User: Which surface of the target does this nanobody cover? The target is the Na+-translocating membrane potential-generating system MpsC domain-containing protein from Cyanophyceae.

Target: MEKQLYNLHPLKAPIENEVRRLFKIALGYELCQVECRVLESFDIVINVERRYSATESFLLQQCQPELAYDIGLTINQTLKGKLALSLIREFDLGVVEISLLEPATPRNFGLFVLIDRQPAKLSYLAGSK

Starting nanobody: QVQLVESGGGLVQVGGSLRLSCVVSGSISNILLMGWYRQAPGKRREMVADILKFGYADYAGSVKGRFTISRDNAKKTSYLQMNNVKPEDTGVYYCRLDYGRTYWGQGTQVTVSS

Co-folded model of the target and the binder:
Amino acid sequence: MEKQLYNLHPLKAPIENEVRRLFKIALGYELCQVECRVLESFDIVINVERRYSATESFLLQQCQPELAYDIGLTINQTLKGKLALSLIREFDLGVVEISLLEPATPRNFGLFVLIDRQPAKLSYLAGSK
Amino acid sequence: QVQLVESGGGLVQVGGSLRLSCVVSGSISNILLMGWYRQAPGKRREMVADILKFGYADYAGSVKGRFTISRDNAKKTSYLQMNNVKPEDTGVYYCRLDYGRTYWGQGTQVTVSS
Repeated sequence: MEKQLYNLHPLKAPIENEVRRLFKIALGYELCQVECRVLESFDIVINVERRYSATESFLLQQCQPELAYDIGLTINQTLKGKLALSLIREFDLGVVEISLLEPATPRNFGLFVLIDRQPAKLSYLAGSK
Repeated sequence: QVQLVESGGGLVQVGGSLRLSCVVSGSISNILLMGWYRQAPGKRREMVADILKFGYADYAGSVKGRFTISRDNAKKTSYLQMNNVKPEDTGVYYCRLDYGRTYWGQGTQVTVSS
């Protein structure tokens, strides 16, 4: 057990990999840049930069940028839901809330993950509380 | 203290419908995930459906298109609408919630008869 009860550094890479996996499943390609930052509070910030999906690209080529934009936001909301379930079920994190950070675009957005600070749950995953 | 109370279980004929409810009581006001799990005799408890506070739902493949999960956040209640039930849906259904940790109900029996 590490002496830093609230250190979630071991979770950075696994969470980044899970986001990439979820995008690959949803979009058919692994083209997102992901940065996960575990705060001292144990809350998590995830910054995502992704490429257009095939559907978004097609709609832009057809001069339908407003529809492409709306589909892009829907993709990101769906991935937020999938990530929340994965953080709870696979990572066994005490997630209280997950939200999109403003300002955001379909290709560039942040997620804020609010973590319950009950020590037993955090200490198992991070070697901390 | 948090308590989860399931209701609505019982006997239902194959092809019929049943609605389960789970009411959460206690000092808990922001429940991110509510769900239903089930356990058939001799089997492990398995996920049936989950729903997040903002409406995103996920289902086991075996119940997709037949079961619908919903929630009333103000009443701290989740519902499982079971339509076109099959014999393999028989089991004890457990309410689940996640708020920092996982809480379970005591379970309600659902029995599908021909």

Reply: It covers one face of a target helix, from Lys80 to Arg89, and the neighbouring stretch from Val95 to Ile98, mostly strand. Numbering is sequential along each chain, not an antibody scheme. All structures and shifts in binding here come from computation, not measurement. The baseline is the best design so far.

User: What happens on mutating the binder's tyrosine 99 to phenylalanine and glycine 100 to tyrosine?

Reply: In CDR3, Tyr99 grazes target Val96 and Asp116, while Gly100 brushes Gly94, Val95 and Asp116. Predicted affinity decreases. No reliable pose emerges, so contacts cannot show which mutation is responsible.

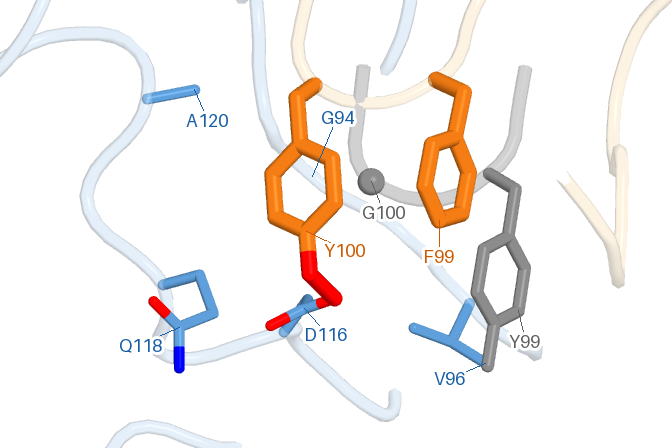
Tyrosine 99 to phenylalanine and glycine 100 to tyrosine near target Val96 and Asp116, with old side chains gray, new ones orange and target residues blue. In every panel, a dashed line is a polar contact in that particular model; the text goes by what most predictions agree on, which may be fewer bonds.

User: And leucine 52 to methionine?

Reply: Leu52, in CDR2, rests against target Gly81, Ala84 and Leu85. The mutation is expected to reduce affinity. The binder's placement becomes uncertain; branched leucine may fit this shallow patch better than flexible methionine.

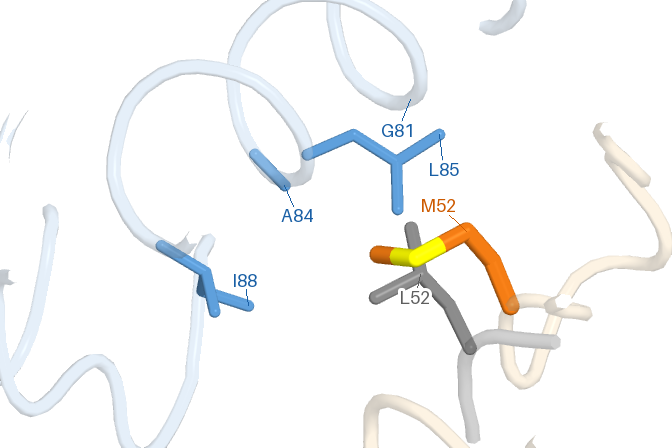
Leucine 52 to methionine beside target Gly81, Ala84 and Leu85.

User: What about tyrosine 56 to methionine with glycine 100 to aspartate?

Reply: Tyr56, in CDR2, lies against target Gly81, Lys82 and Leu85, and Gly100 skims Gly94, Val95 and Asp116. This design is inferior by the score, with no dependable pose. Losing the ring or bringing negative charge near Asp116 could contribute.

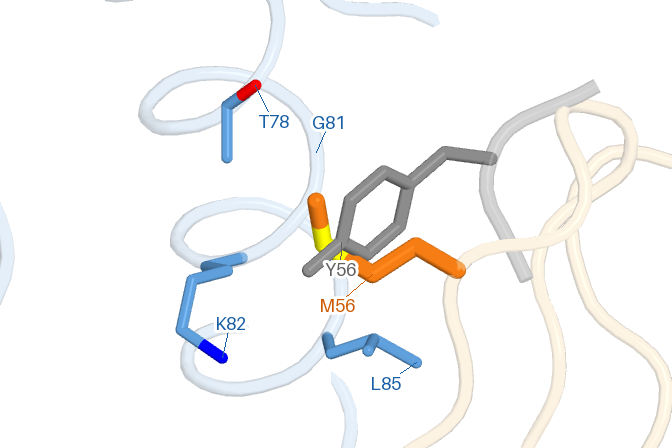
Tyrosine 56 to methionine beside target Gly81, Lys82 and Leu85.

User: How does tyrosine 56 to leucine fare?

Reply: The ring covering target Gly81, Lys82 and Leu85 is replaced, and predicted affinity decreases. The new contacts are unclear, but hydrophobicity alone seems insufficient here.

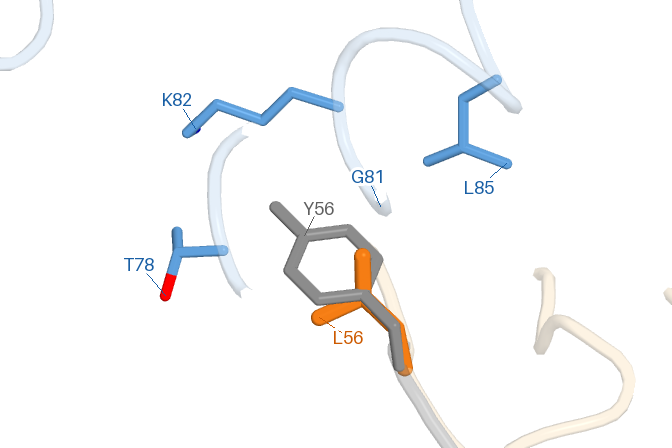
Tyrosine 56 to leucine, overlaid on the baseline pose near target Gly81 and Leu85.

User: And phenylalanine 54 to leucine with tyrosine 56 to threonine?

Reply: Phe54 contacts target Lys80, Gly81 and Ile98, next to the helix patch under binder Tyr56. The pair is expected to reduce affinity. No convincing pose forms, possibly because two broad rings are lost at once.

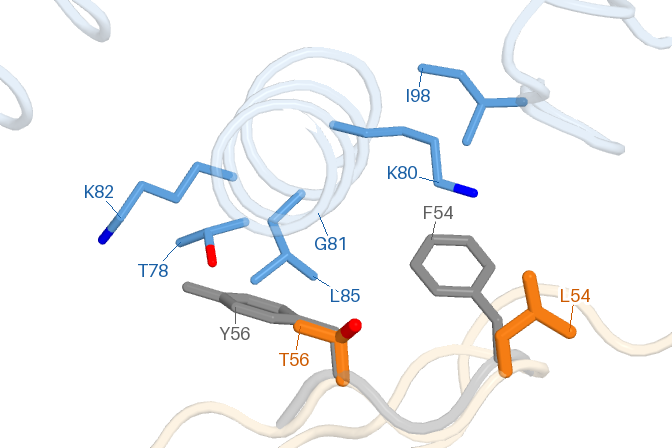
Phenylalanine 54 to leucine and tyrosine 56 to threonine, overlaid on the baseline pose near target Gly81 and Ile98.

User: What about tyrosine 56 to phenylalanine?

Reply: The ring against target Gly81, Lys82 and Leu85 loses its hydroxyl. Predicted affinity increases, and this becomes the baseline. Phe56 keeps those contacts and adds target Thr78. A flat, nonpolar ring probably suits the surface that Gly81 leaves open, which also fits the result with leucine.

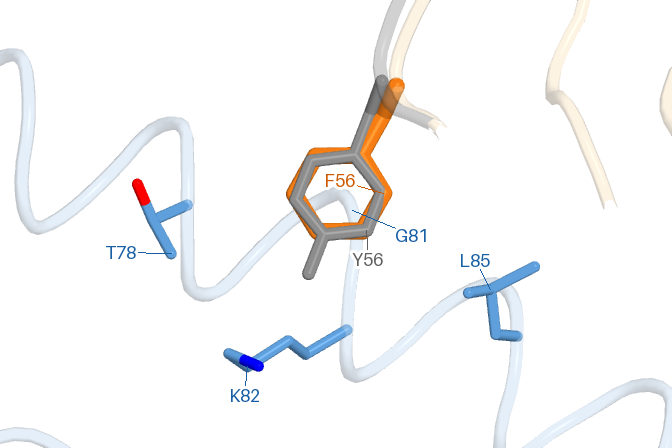
Tyrosine 56 to phenylalanine beside target Thr78, Gly81, Lys82 and Leu85.

User: And aspartate 50 to leucine?

Reply: Asp50, in CDR2, forms a salt bridge with target Arg89. The design is far inferior by the score. Its pose is unresolved, plausibly because leucine cannot pair with arginine's charge.

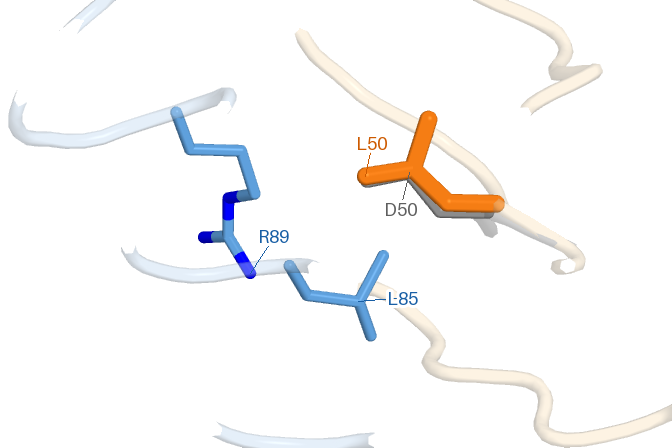
Aspartate 50 to leucine beside target Leu85 and Arg89.

User: What comes of aspartate 50 to glutamate with phenylalanine 56 to tyrosine?

Reply: Asp50 pairs with target Arg89, and Phe56 covers Thr78, Gly81, Lys82 and Leu85. Predicted affinity decreases sharply, with no trustworthy pose. Tyrosine undoes the earlier gain, and glutamate may be too long for the bridge, though its effect is not isolated.

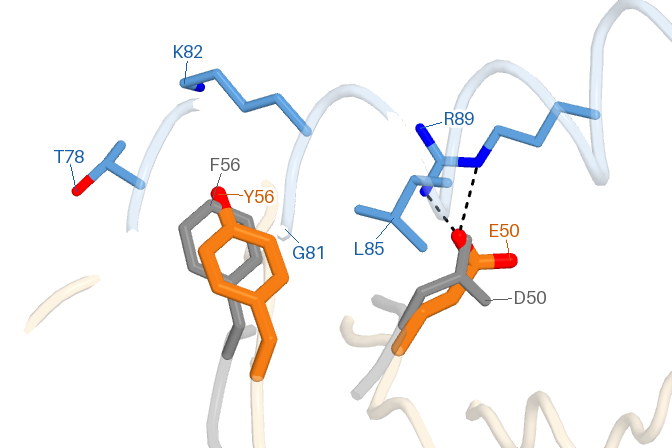
Aspartate 50 to glutamate and phenylalanine 56 to tyrosine near target Thr78, Leu85 and Arg89.

User: How about arginine 96 to tryptophan?

Reply: The binder's Arg96, in CDR3, only brushes target Ile88 and Arg89. The mutation is expected to reduce affinity greatly. The pose is uncertain, and such light contacts do not explain the loss.

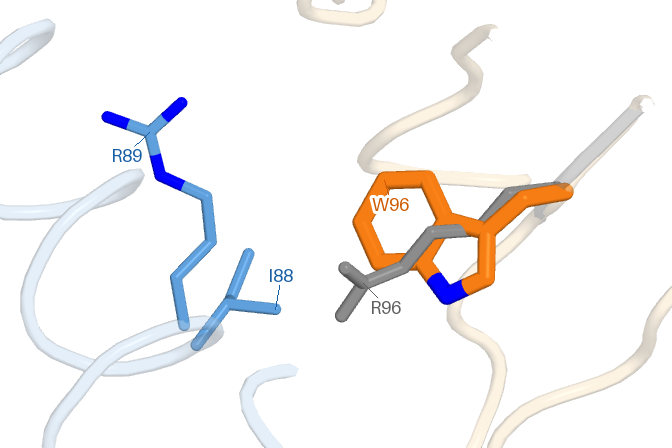
Arginine 96 to tryptophan, overlaid on the baseline pose near target Ile88 and Arg89.

User: And lysine 53 to serine with tyrosine 99 to lysine?

Reply: In the baseline, Lys53 of CDR2 makes a salt bridge with target Glu97, and Tyr99 leans on target Val96. This design is far superior by the score, so both mutations carry forward. Ser53 has no persistent target contact, while Lys99 still meets Val96. Lysine might favor the nearby negative charge of target Asp116, but the contacts do not explain the gain, and neither mutation can take the credit alone.

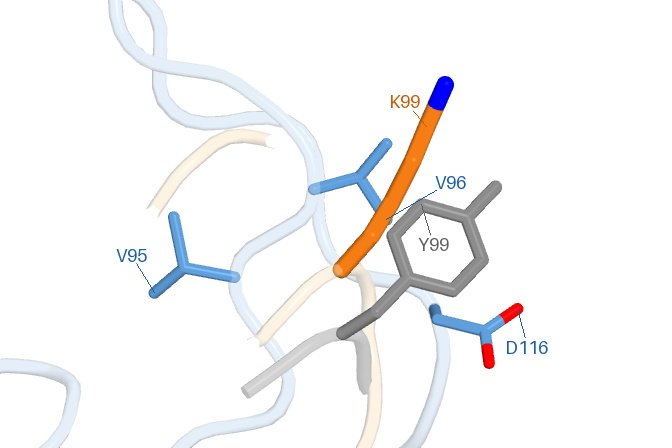
Tyrosine 99 to lysine beside target Val95, Val96 and Asp116.

User: What does leucine 32 to tryptophan do?

Reply: Leu32, in CDR1, nestles against target Ile88, Val95 and Val96. Predicted affinity decreases steeply. The binder shifts, with Trp32 touching target Ile88, Leu93 and Gly94 and hydrogen bonding to Asp116. Binder Asp58 and Lys99 gain salt bridges to target Lys82 and Asp116, respectively, but Leu52 loses target Gly81, and Phe54 loses Lys80 and Gly81. The bulky ring probably pulls CDR2 away from packing that matters more than the new bridges.

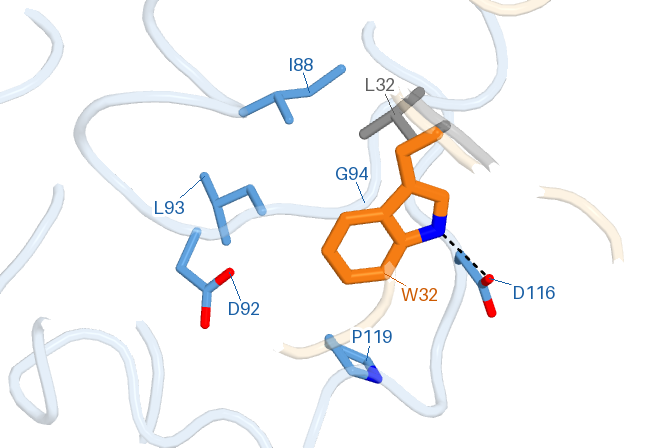
Leucine 32 to tryptophan near target Ile88, Leu93 and Asp116, with the old binder overlaid on the new pose.

User: And aspartate 50 to glycine with leucine 52 to serine?

Reply: Asp50 bridges to target Arg89, and Leu52 covers Gly81, Ala84 and Leu85. By the score, the result is far inferior. It has no settled pose, perhaps because a charge pair and hydrophobic packing disappear together.

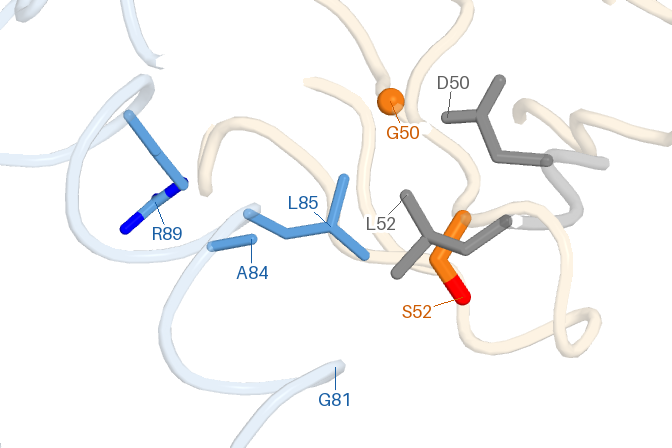
Aspartate 50 to glycine and leucine 52 to serine near target Ala84, Leu85 and Arg89.

User: What about aspartate 98 to valine?

Reply: Asp98, in CDR3, only grazes target Ile88 in the baseline. The mutation is expected to enhance affinity and is kept. Val98 sits against Ile88, whose hydrocarbon side chain likely prefers a nonpolar neighbour to a carboxylate.

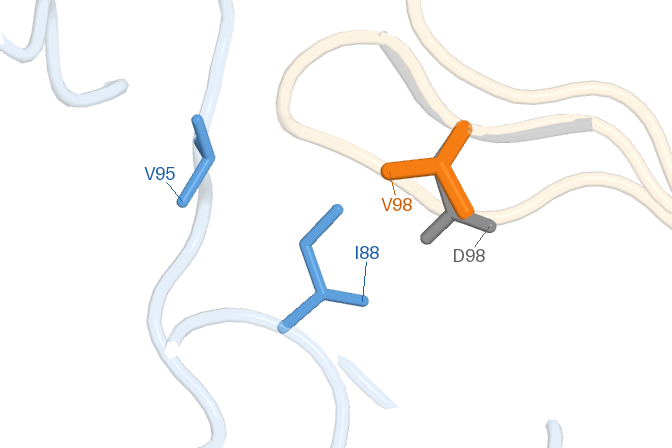
Aspartate 98 to valine near target Ile88 and Val95, with the old binder overlaid on the new pose.

User: How does glycine 100 to proline fare?

Reply: Gly100 now shares a backbone hydrogen bond with target Val95. Predicted affinity decreases greatly. Pro100 touches target Asp116 instead. Proline lacks an amide hydrogen and restricts the backbone, either of which could cost that bond.

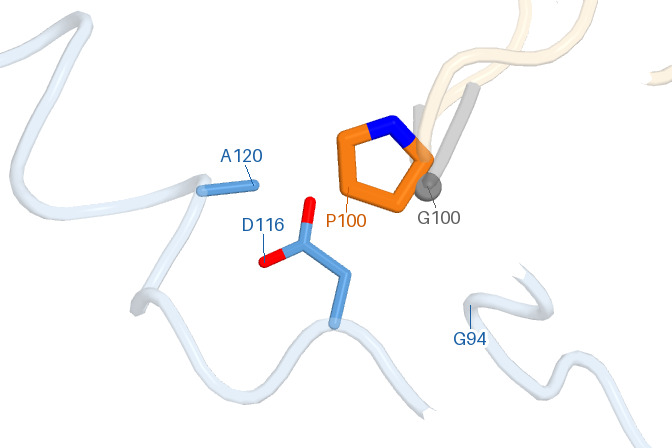
Glycine 100 to proline near target Gly94 and Asp116, with the old binder overlaid on the new pose.

User: And leucine 33 to proline with valine 98 to threonine?

Reply: Leu33, in CDR1, and Val98 both press on target Ile88. This design is far inferior by the score and cannot be placed reliably. Proline may distort CDR1, and threonine adds polarity beside Ile88, but their effects cannot be separated.

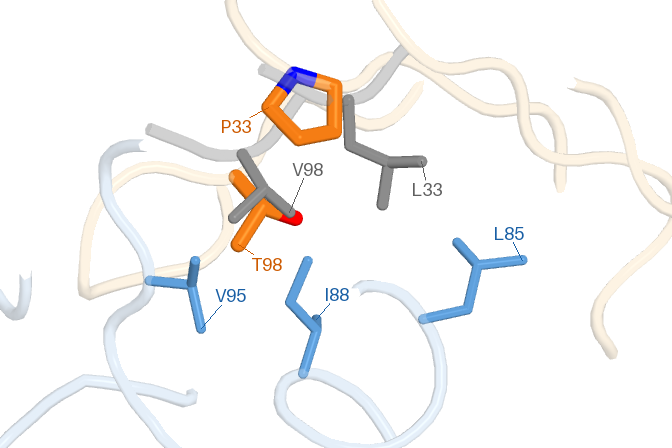
Leucine 33 to proline and valine 98 to threonine, overlaid on the baseline pose near target Ile88.

User: Which design is best overall, and what does this target want?

Reply: The best combines lysine 53 to serine, tyrosine 56 to phenylalanine, aspartate 98 to valine and tyrosine 99 to lysine. It is far superior to the start by the score, and its interface is confidently predicted.

Sequence: QVQLVESGGGLVQVGGSLRLSCVVSGSISNILLMGWYRQAPGKRREMVADILSFGFADYAGSVKGRFTISRDNAKKTSYLQMNNVKPEDTGVYYCRLVKGRTYWGQGTQVTVSS

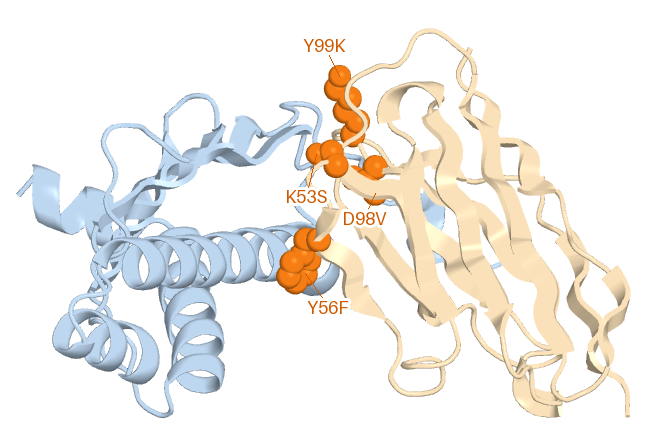
The whole final complex, with the target pale blue, the binder pale orange and side chains that differ from the start as orange spheres.

The predictions favor a nonpolar cover over the target helix around Gly81 and Leu85, made by leucine at binder position 52 and phenylalanines at 54 and 56. Beside it, binder Asp50 and Asp58 pair with target Arg89. Binder Leu33 and Val98 give target Ile88 hydrophobic neighbours, Leu32 lies along target Val95 to Glu97, and Gly100 bonds to the backbone of Val95. Binder Ser53 and Lys99 are supported only as a pair.

The predictions disfavor tryptophan at binder position 32 or 96, leucine at 50 or 56, methionine at 52 and proline at 100. Extra salt bridges appear to be a poor trade for packing against the helix.